# A minibinder on the helical flank of a MarR family regulator

The surface this binder covers is a patch of hydrophobic side chains bordered by charges, on a MarR family winged helix-turn-helix transcriptional regulator from Epulopiscium sp. 'N.t. morphotype B'. The binder has 78 residues and meets the patch with its second and third helices. All structures and effects described here are model predictions, untested by experiment.

Target sequence: MKDDRSINRYLSQIYRKSIRFLQCKLAEEDVGCGQFTFLEQIFKYEGISQEELSNKLVIDKTTTARAVKKLEDKGYVRREKRINDKRTYGIYVTERAIAEHENIANAFRDLDNVFNDALTVSEKDTLINLLAKICNHSQMK

Starting binder: SPRARRVRRLRREVVAHAKKHGVFNEDVEFILNLVARHLARAKNEKAYSEVEAAMLAYFSKKLTGEQTEQLAKIIAAN

Predicted starting complex, target first:
């Protein structure tokens, strides 16, 4: 008997639905749904190299390069030689990204509210703890 | 440096404004630290002003119109 209720299948569905939700919420911003993750990390770790970004997100170098290029072409990031290591480029957010940060943050907050509306406070706390346990499992690191 | 002191003064006043109106939190603090770095590294007054405008645009989504106008005056005074 096949198990139709697998964790992996639900996570995949939730991920795809979440991306579609964010795309709809941010339709007027030029940042594509696949680019939000990269932009968030660049905000958090401004000056990060493209290789470091690829490793941190566990996303291949080609996909990372394409996403950064799209963000750069749309004026959300720029590449500059790093102050501490002029052999490499760091990735920095622009004035456009700063100005639009609240809209992006609100879209993620709205998505989180969809989850909060679907669950009780107790259920949400339990789910977060279980997801963190999976993320921190040695075989998943 | 004069630039570093200018940036610290502006950041301090913007933090106070955000706290006064109940919008200061970890996310705002994060953005203000990022803005301060960009202001400190601005090549010229035009670049500096562009970062200030981006900061104002960021806060315009969190503050009322009157509170945003007050913030614009704070920025202009620095």
């Amino acid at each position: 008997m096949k198990d139709d209720r697998s964790i992996n299948r639900y996570l995949s569905q939730i991920y795809r639905k979440s991306i579609r939700f964010l795309q709809c919420k941010l339709a007027e911003e030029d940042v594509g749904c696949g680019q939000f993750t990269f932009l968030e990390q660049i905000f958090k770790y401004e000056g990060i190299s493209q290789e470091e970004l690829s490793n941190k997100l566990v996303i291949d170098k080609t996909t990372t390069a394409r996403a950064v290029k799209k963000l750069e072409d749309k004026g959300y990031v720029r590449r500059e030689k790093r102050i501490n290591d002029k052999r490499t480029y760091g990735i920095y957010v622009t004035e456009r990204a700063i100005a639009e940060h609240e809209n992006i943050a609100n879209a993620f907050r709205d998505l989180d509210n969809v989850f909060n509306d679907a669950l009780t406070v107790s259920e949400k706390d339990t789910l977060i703890n279980l997801l963190a346990k999976i993320c921190n499992h040695s075989q998943m690191k | 440096s004069p630039r570093a002191r200018r940036v610290r003064r502006l950041r301090r006043e913007v933090v106070a404004h955000a706290k006064k109106h109940g919008v200061f939190n970890e996310d705002v603090e994060f953005i203000l630290n990022l803005v301060a770095r960009h202001l400190a590294r601005a090549k010229n007054e035009k670049a500096y002003s562009e970062v200030e405008a981006a900061m104002l645009a960021y806060f315009s989504k969190k503050l009322t119109g009157e509170q945003t106008e007050q913030l614009a005056k704070i920025i202009a005074a620095n």

On the target, F43 and K44 lie in one helix, E46 in a loop and V93 in a strand, while another helix presents E95, I98, A99, H101, E102 and N103. Binder helix 2 covers the F43 side, and helix 3 runs along the stretch from E95 to N103. Each mutant is built on the reference, meaning the best design so far, and compared with it.

## The flanks of helices 2 and 3

Upon substitution of F to L at position 30 and K to G at position 62, the complex is predicted to form far less readily. In the starting design, F30 packs against target F43 and K44, and K62 lies against target E102 and forms a salt bridge with it. The mutant has no reliable pose. Leucine offers less surface than phenylalanine, and glycine both removes a side chain and tends to destabilize a helix, so either could be responsible.

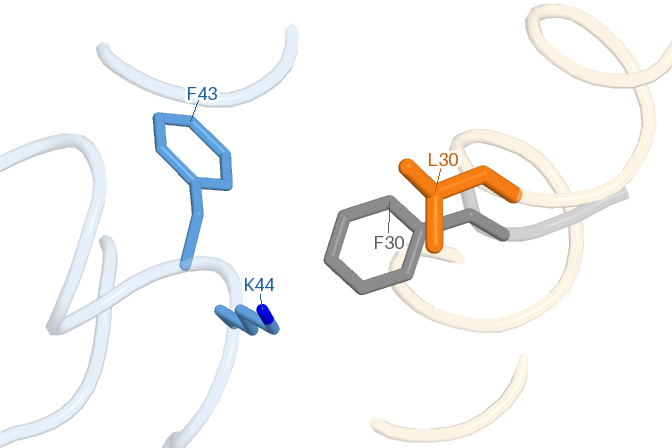
F to L at position 30 near target F43 and K44, with the mutant laid onto the earlier pose; close-ups show the old side chain in gray, the new one in orange and target residues in blue. Here and below, any dashes link polar atoms that lie close in one sampled model; the discussion ignores those that don't recur across predictions.

The predicted effect of M to Y at position 55 is that binding gets weaker. M55, on helix 3, only grazes target I98, and the tyrosine mutant cannot be placed with confidence. So small a contact explains little, though a rigid ring may disturb the binder's own packing.

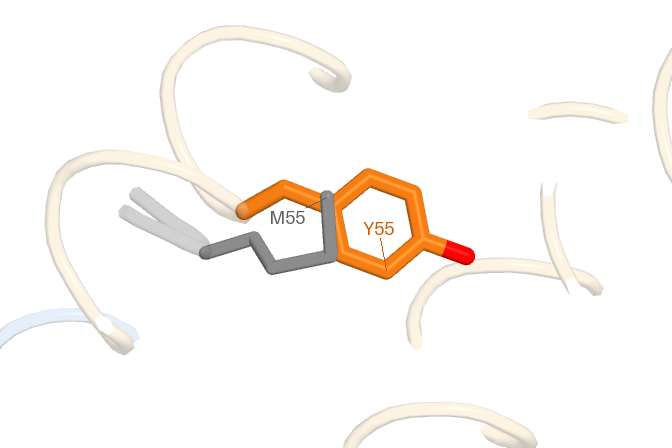
M to Y at position 55, with no target residue close enough to be drawn.

Under D to N at position 27, predicted binding is improved. Neither side chain holds a steady target contact from this spot on helix 2, and elsewhere binder L34 loses its packing on target E46, as does binder K61 on E102. The contacts do not explain the gain, although removing a negative charge near E102 may ease repulsion. This mutant becomes the reference.

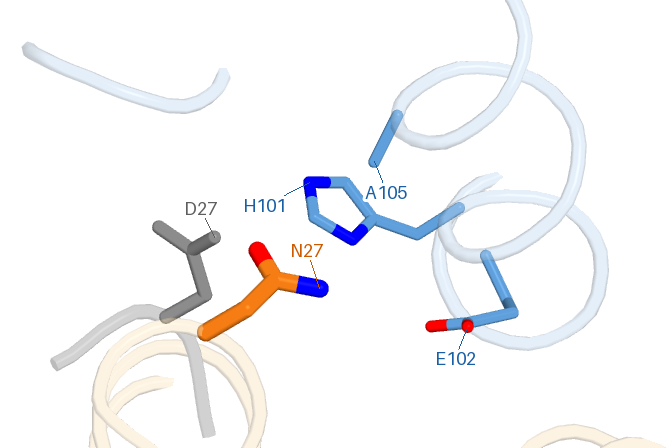
D to N at position 27, with target H101, E102 and A105.

Computed affinity after A to Y at position 54 stands far below that of the reference. A54 sits on helix 3 against target E95 and I98, and with tyrosine there is no dependable pose. I infer that the helices approach too closely here to admit a ring.

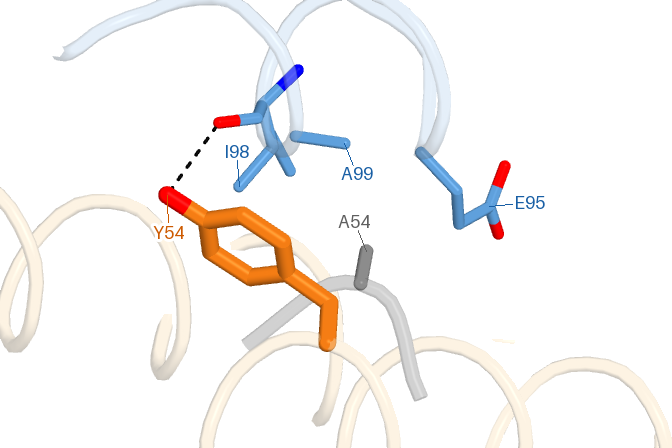
A to Y at position 54, with target E95, I98 and A99.

Consider F to Y at position 24 together with K to L at position 62. Predicted affinity is neither appreciably raised nor lowered. Position 24, in a binder loop, makes no steady target contact with either ring. L62 still packs against target E102 but cannot form the salt bridge, which suggests that the charge pair is dispensable. The reference stays as it is.

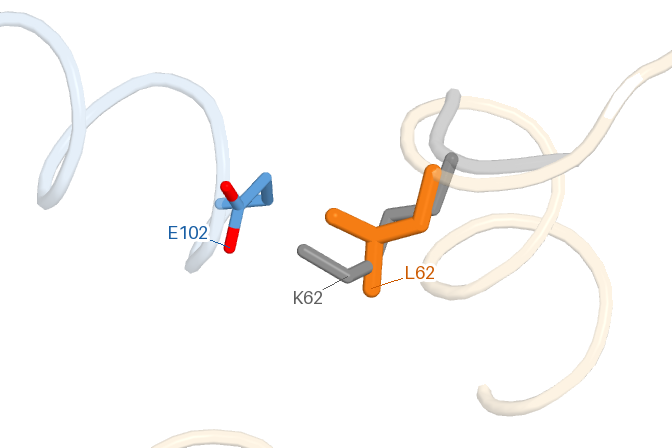
K to L at position 62, with target E102.

## Helix 4 and the rim of the interface

Upon substitution of E to K at position 69, the modelled complex forms about as readily as before. Neither residue engages the target steadily from helix 4, which probably explains why a full charge reversal matters so little. The substitution is not kept.

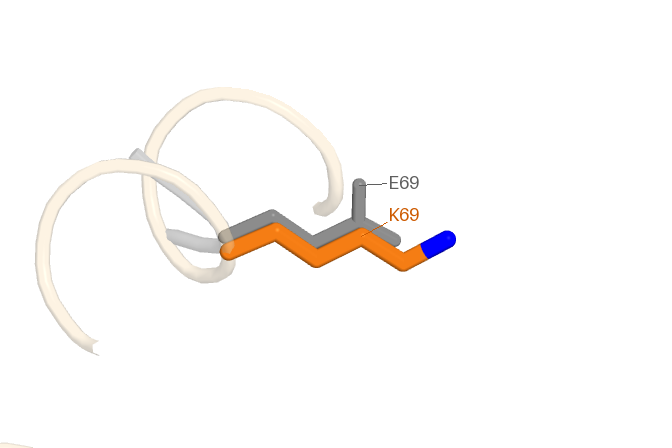
E to K at position 69, with no target residue within drawing range.

The likely effect of A to R at position 57 is that predicted binding gets weaker. In the reference, A57 on helix 3 just brushes target A99. Arginine packs against it, and binder K61 gains a hydrogen bond to the A99 backbone, so the contacts alone would suggest the opposite result. The cost may lie in confining a long, charged side chain near target R96.

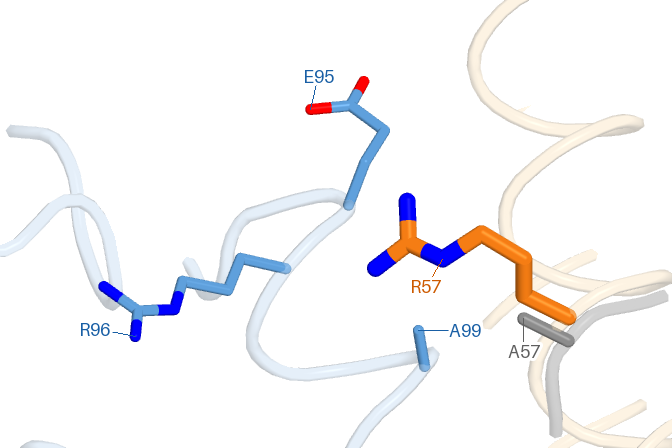
A to R at position 57, with target E95, R96 and A99.

Binding under K to N at position 62 is predicted to be impaired. Asparagine still touches target E102, trading the salt bridge for a hydrogen bond, and binder K61 regains its packing there. Since the leucine mutant tolerated losing the charge, I suspect that asparagine's smaller nonpolar surface or poor helix propensity is the trouble.

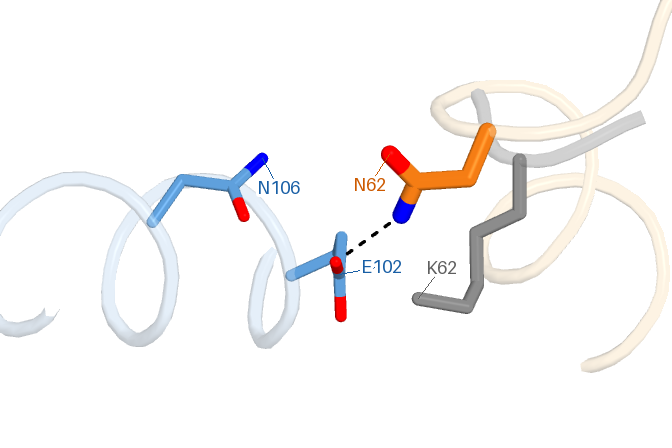
K to N at position 62, with target E102 and N106.

Modelled affinity after R to H at position 37 falls far below that of the reference. R37 reaches from helix 2 to form a salt bridge with target E46, whereas the histidine mutant finds no convincing pose. Histidine is shorter and mostly neutral, so it probably supplies neither the reach nor the charge this pairing needs.

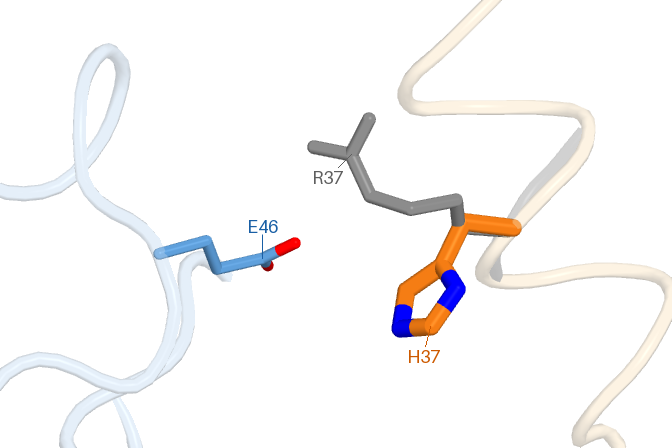
R to H at position 37, with target E46.

## The surface around target I98

Consider Y to W at position 58. Relative to the reference, expected affinity is lowered. Y58, on helix 3, packs against target H101 and E102 and in this reference also forms a hydrogen bond to E102. Tryptophan keeps only the packing on E102, so the larger ring seems to fit this surface less well.

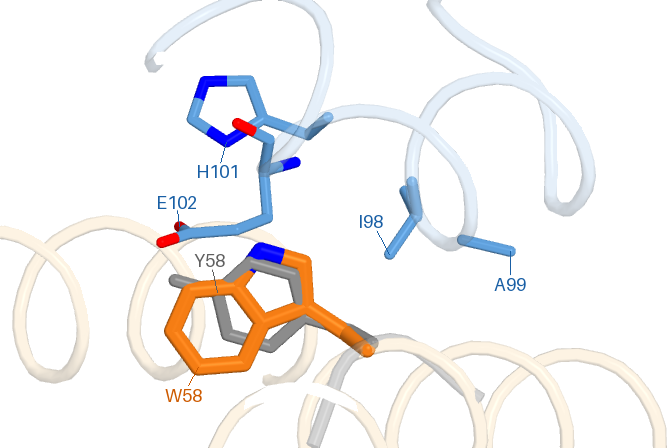
Y to W at position 58, with target I98, A99, H101 and E102.

Upon substitution of L to Q at position 34, the complex is computed to form much less readily. L34 projects from helix 2 into the hydrophobic cluster of target F43, V93 and I98, and the glutamine mutant has no trustworthy pose. An amide here would presumably shed its water without finding hydrogen-bonding partners in return.

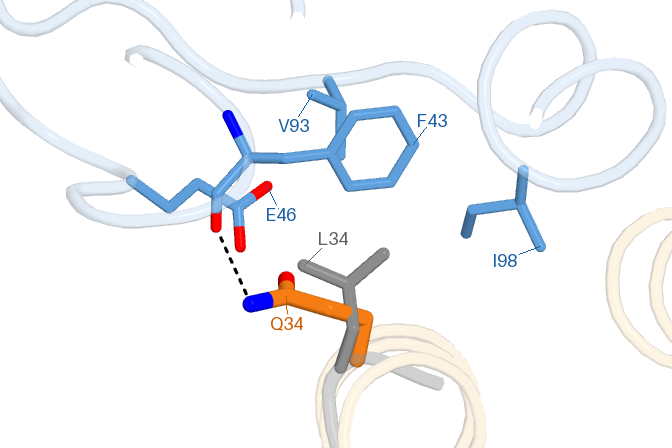
L to Q at position 34, with target F43, E46, V93 and I98.

The expected effect of L to I at position 34, combined with K to L at position 62, is that binding gets stronger. I34 retains target F43 and I98 but loses V93, while L62 packs against E102 without the salt bridge. Binder I31 now reaches F43, and K61 packs on E102. The branched isoleucine may let helix 2 settle differently, but neither substitution was tried alone, so the credit belongs to the pair. Both enter the reference, alongside N27.

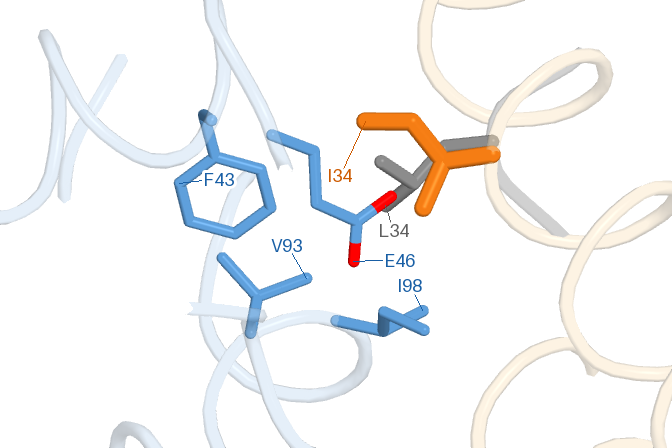
L to I at position 34, with target F43, E46, V93 and I98.

Under Y to I at position 58, predicted binding is severely impaired. The tyrosine lies across target H101 and E102, and with isoleucine the binder cannot be confidently positioned. A short, branched side chain probably cannot cover what the flat ring does.

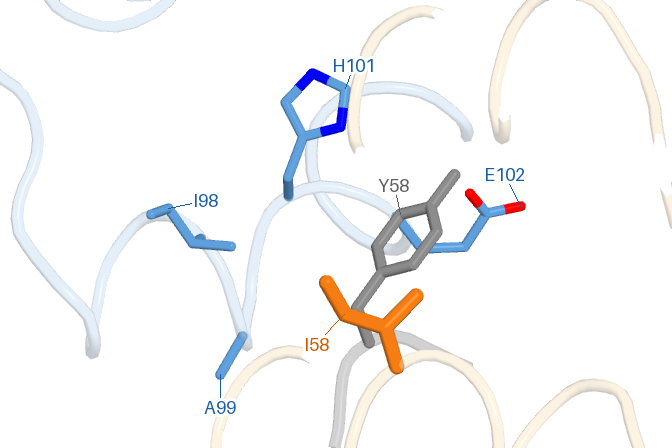
Y to I at position 58, with target I98, A99, H101 and E102.

Computed affinity after Y to L at position 58 stands far below that of the reference. Leucine packs against target I98 and H101 but gives up E102, which instead takes a hydrogen bond from binder N27. Taken with tryptophan and isoleucine, this suggests that hydrophobicity is not enough and that the shape of tyrosine, perhaps with its hydroxyl, matters.

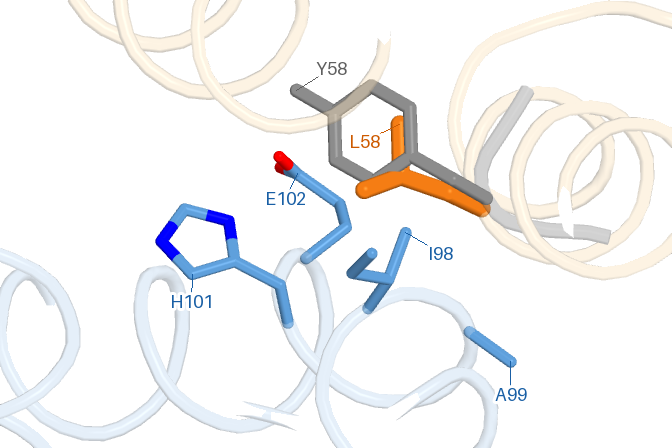
Y to L at position 58, with target I98, A99, H101 and E102.

Consider I to L at position 34 with L to A at position 62. Predicted affinity is sharply lowered. L34 recovers target V93 while keeping F43 and I98, but A62 scarcely reaches E102. Binder F30 picks up H101, yet packing is lost between I31 and target F43, A57 and A99, and K61 and E102. Both substitutions may contribute, though leucine at 34 served in earlier references, which casts suspicion on the short alanine.

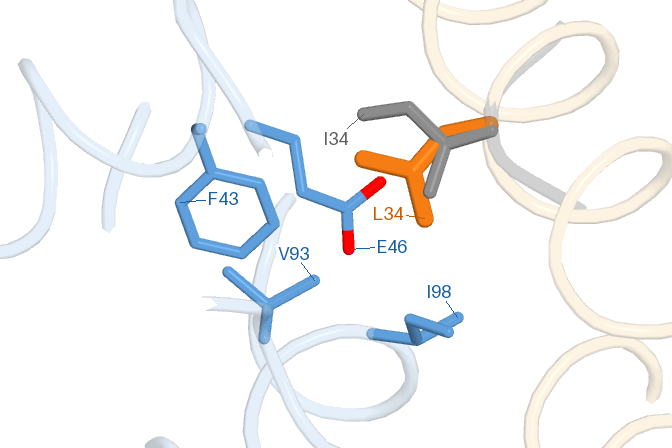
I to L at position 34, with target F43, E46, V93 and I98.

## The span from target F43 to H101

Upon substitution of F to M at position 30, the complex is predicted to form more readily. Methionine preserves the packing on target F43 and K44 and extends it to H101. Binder N27 also comes against H101, and I34 adds E46 and V93, although binder H38 no longer packs on E46. A flexible chain appears to fit between the two target helices better than the rigid ring. M30 joins the reference.

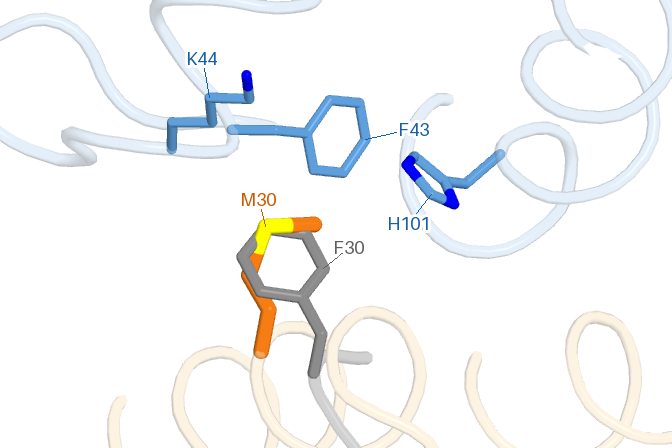
F to M at position 30, with target F43, K44 and H101.

The computed effect of M to A at position 30 is that binding gets weaker. Alanine holds none of methionine's contacts with target F43, K44 and H101, and binder N27 comes away from H101 too. A methyl group is presumably too short to span the gap.

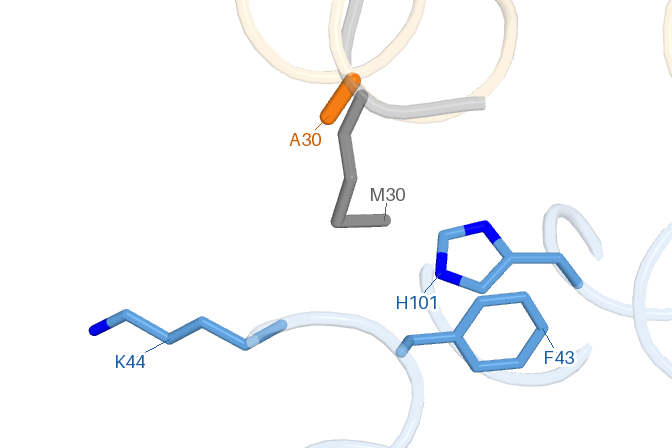
M to A at position 30, with target F43, K44 and H101.

Modelled binding under Y to K at position 58 is greatly impaired. In the current reference, Y58 packs against target I98, H101 and E102. Lysine replaces this with a hydrogen bond to H101 and a salt bridge to E102. Such polar pairings compete with water and apparently cannot repay the loss of the ring's fit.

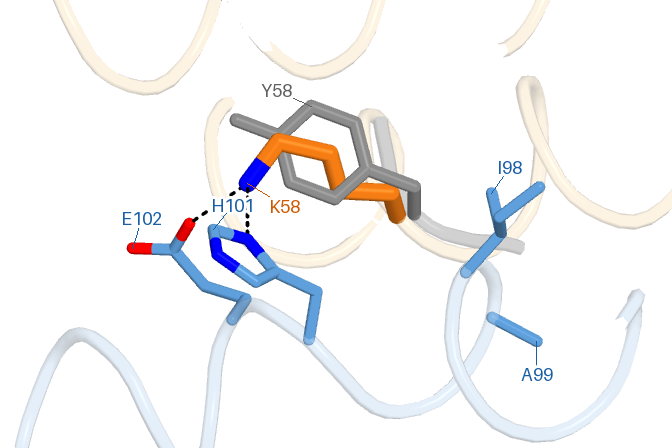
Y to K at position 58, with target I98, A99, H101 and E102.

Expected affinity after M to E at position 30 stands far below that of the reference. Glutamate makes only glancing contact with target F43, K44 and H101, and forms no salt bridge with K44. Binder N27 also loses H101, and Y58 loses I98. The loss is larger than with alanine, suggesting that a carboxylate beside F43 costs more than an empty space.

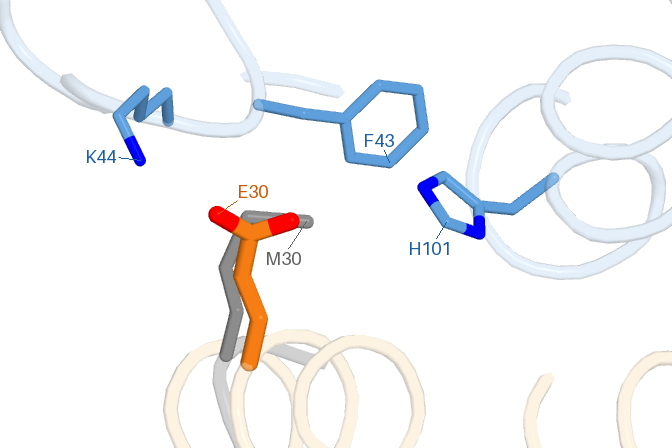
M to E at position 30, with target F43, K44 and H101.

## What the target asks of a binder

The best design carries D to N at position 27, F to M at position 30, L to I at position 34 and K to L at position 62. It is predicted to bind far better than the starting design, with a confidently modelled interface.

Final binder: SPRARRVRRLRREVVAHAKKHGVFNENVEMILNIVARHLARAKNEKAYSEVEAAMLAYFSKLLTGEQTEQLAKIIAAN

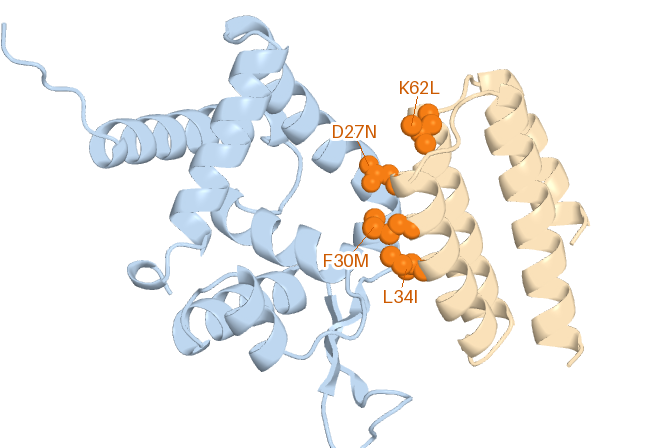
The whole final complex, with the target in pale blue, the binder in pale orange and side chains that differ from the start as orange spheres.

On binder helix 2, the predictions favor a long, flexible, nonpolar side chain at 30, with methionine bridging target F43, K44 and H101. Position 34 needs an aliphatic residue against F43, V93 and I98, and isoleucine does best when paired with leucine at 62. Arginine at 37 supplies the salt bridge to target E46, supported by a hydrogen bond from binder H38, and neutral asparagine is preferred to aspartate at 27.

On helix 3, they favor alanine at 54 and 57, facing target E95, I98 and A99, and tyrosine at 58 over every alternative tried. Position 62 appears to need a sizeable aliphatic surface against E102 more than a positive charge.

The substitutions to avoid, by these predictions, are those that add bulk at 54, 55 or 57, put polar groups at 30 or 34, shrink 30 or 62, or replace R37 or Y58. A new hydrogen bond or salt bridge is no guarantee of better modelled binding on this surface, where well-fitted packing seems to count for more.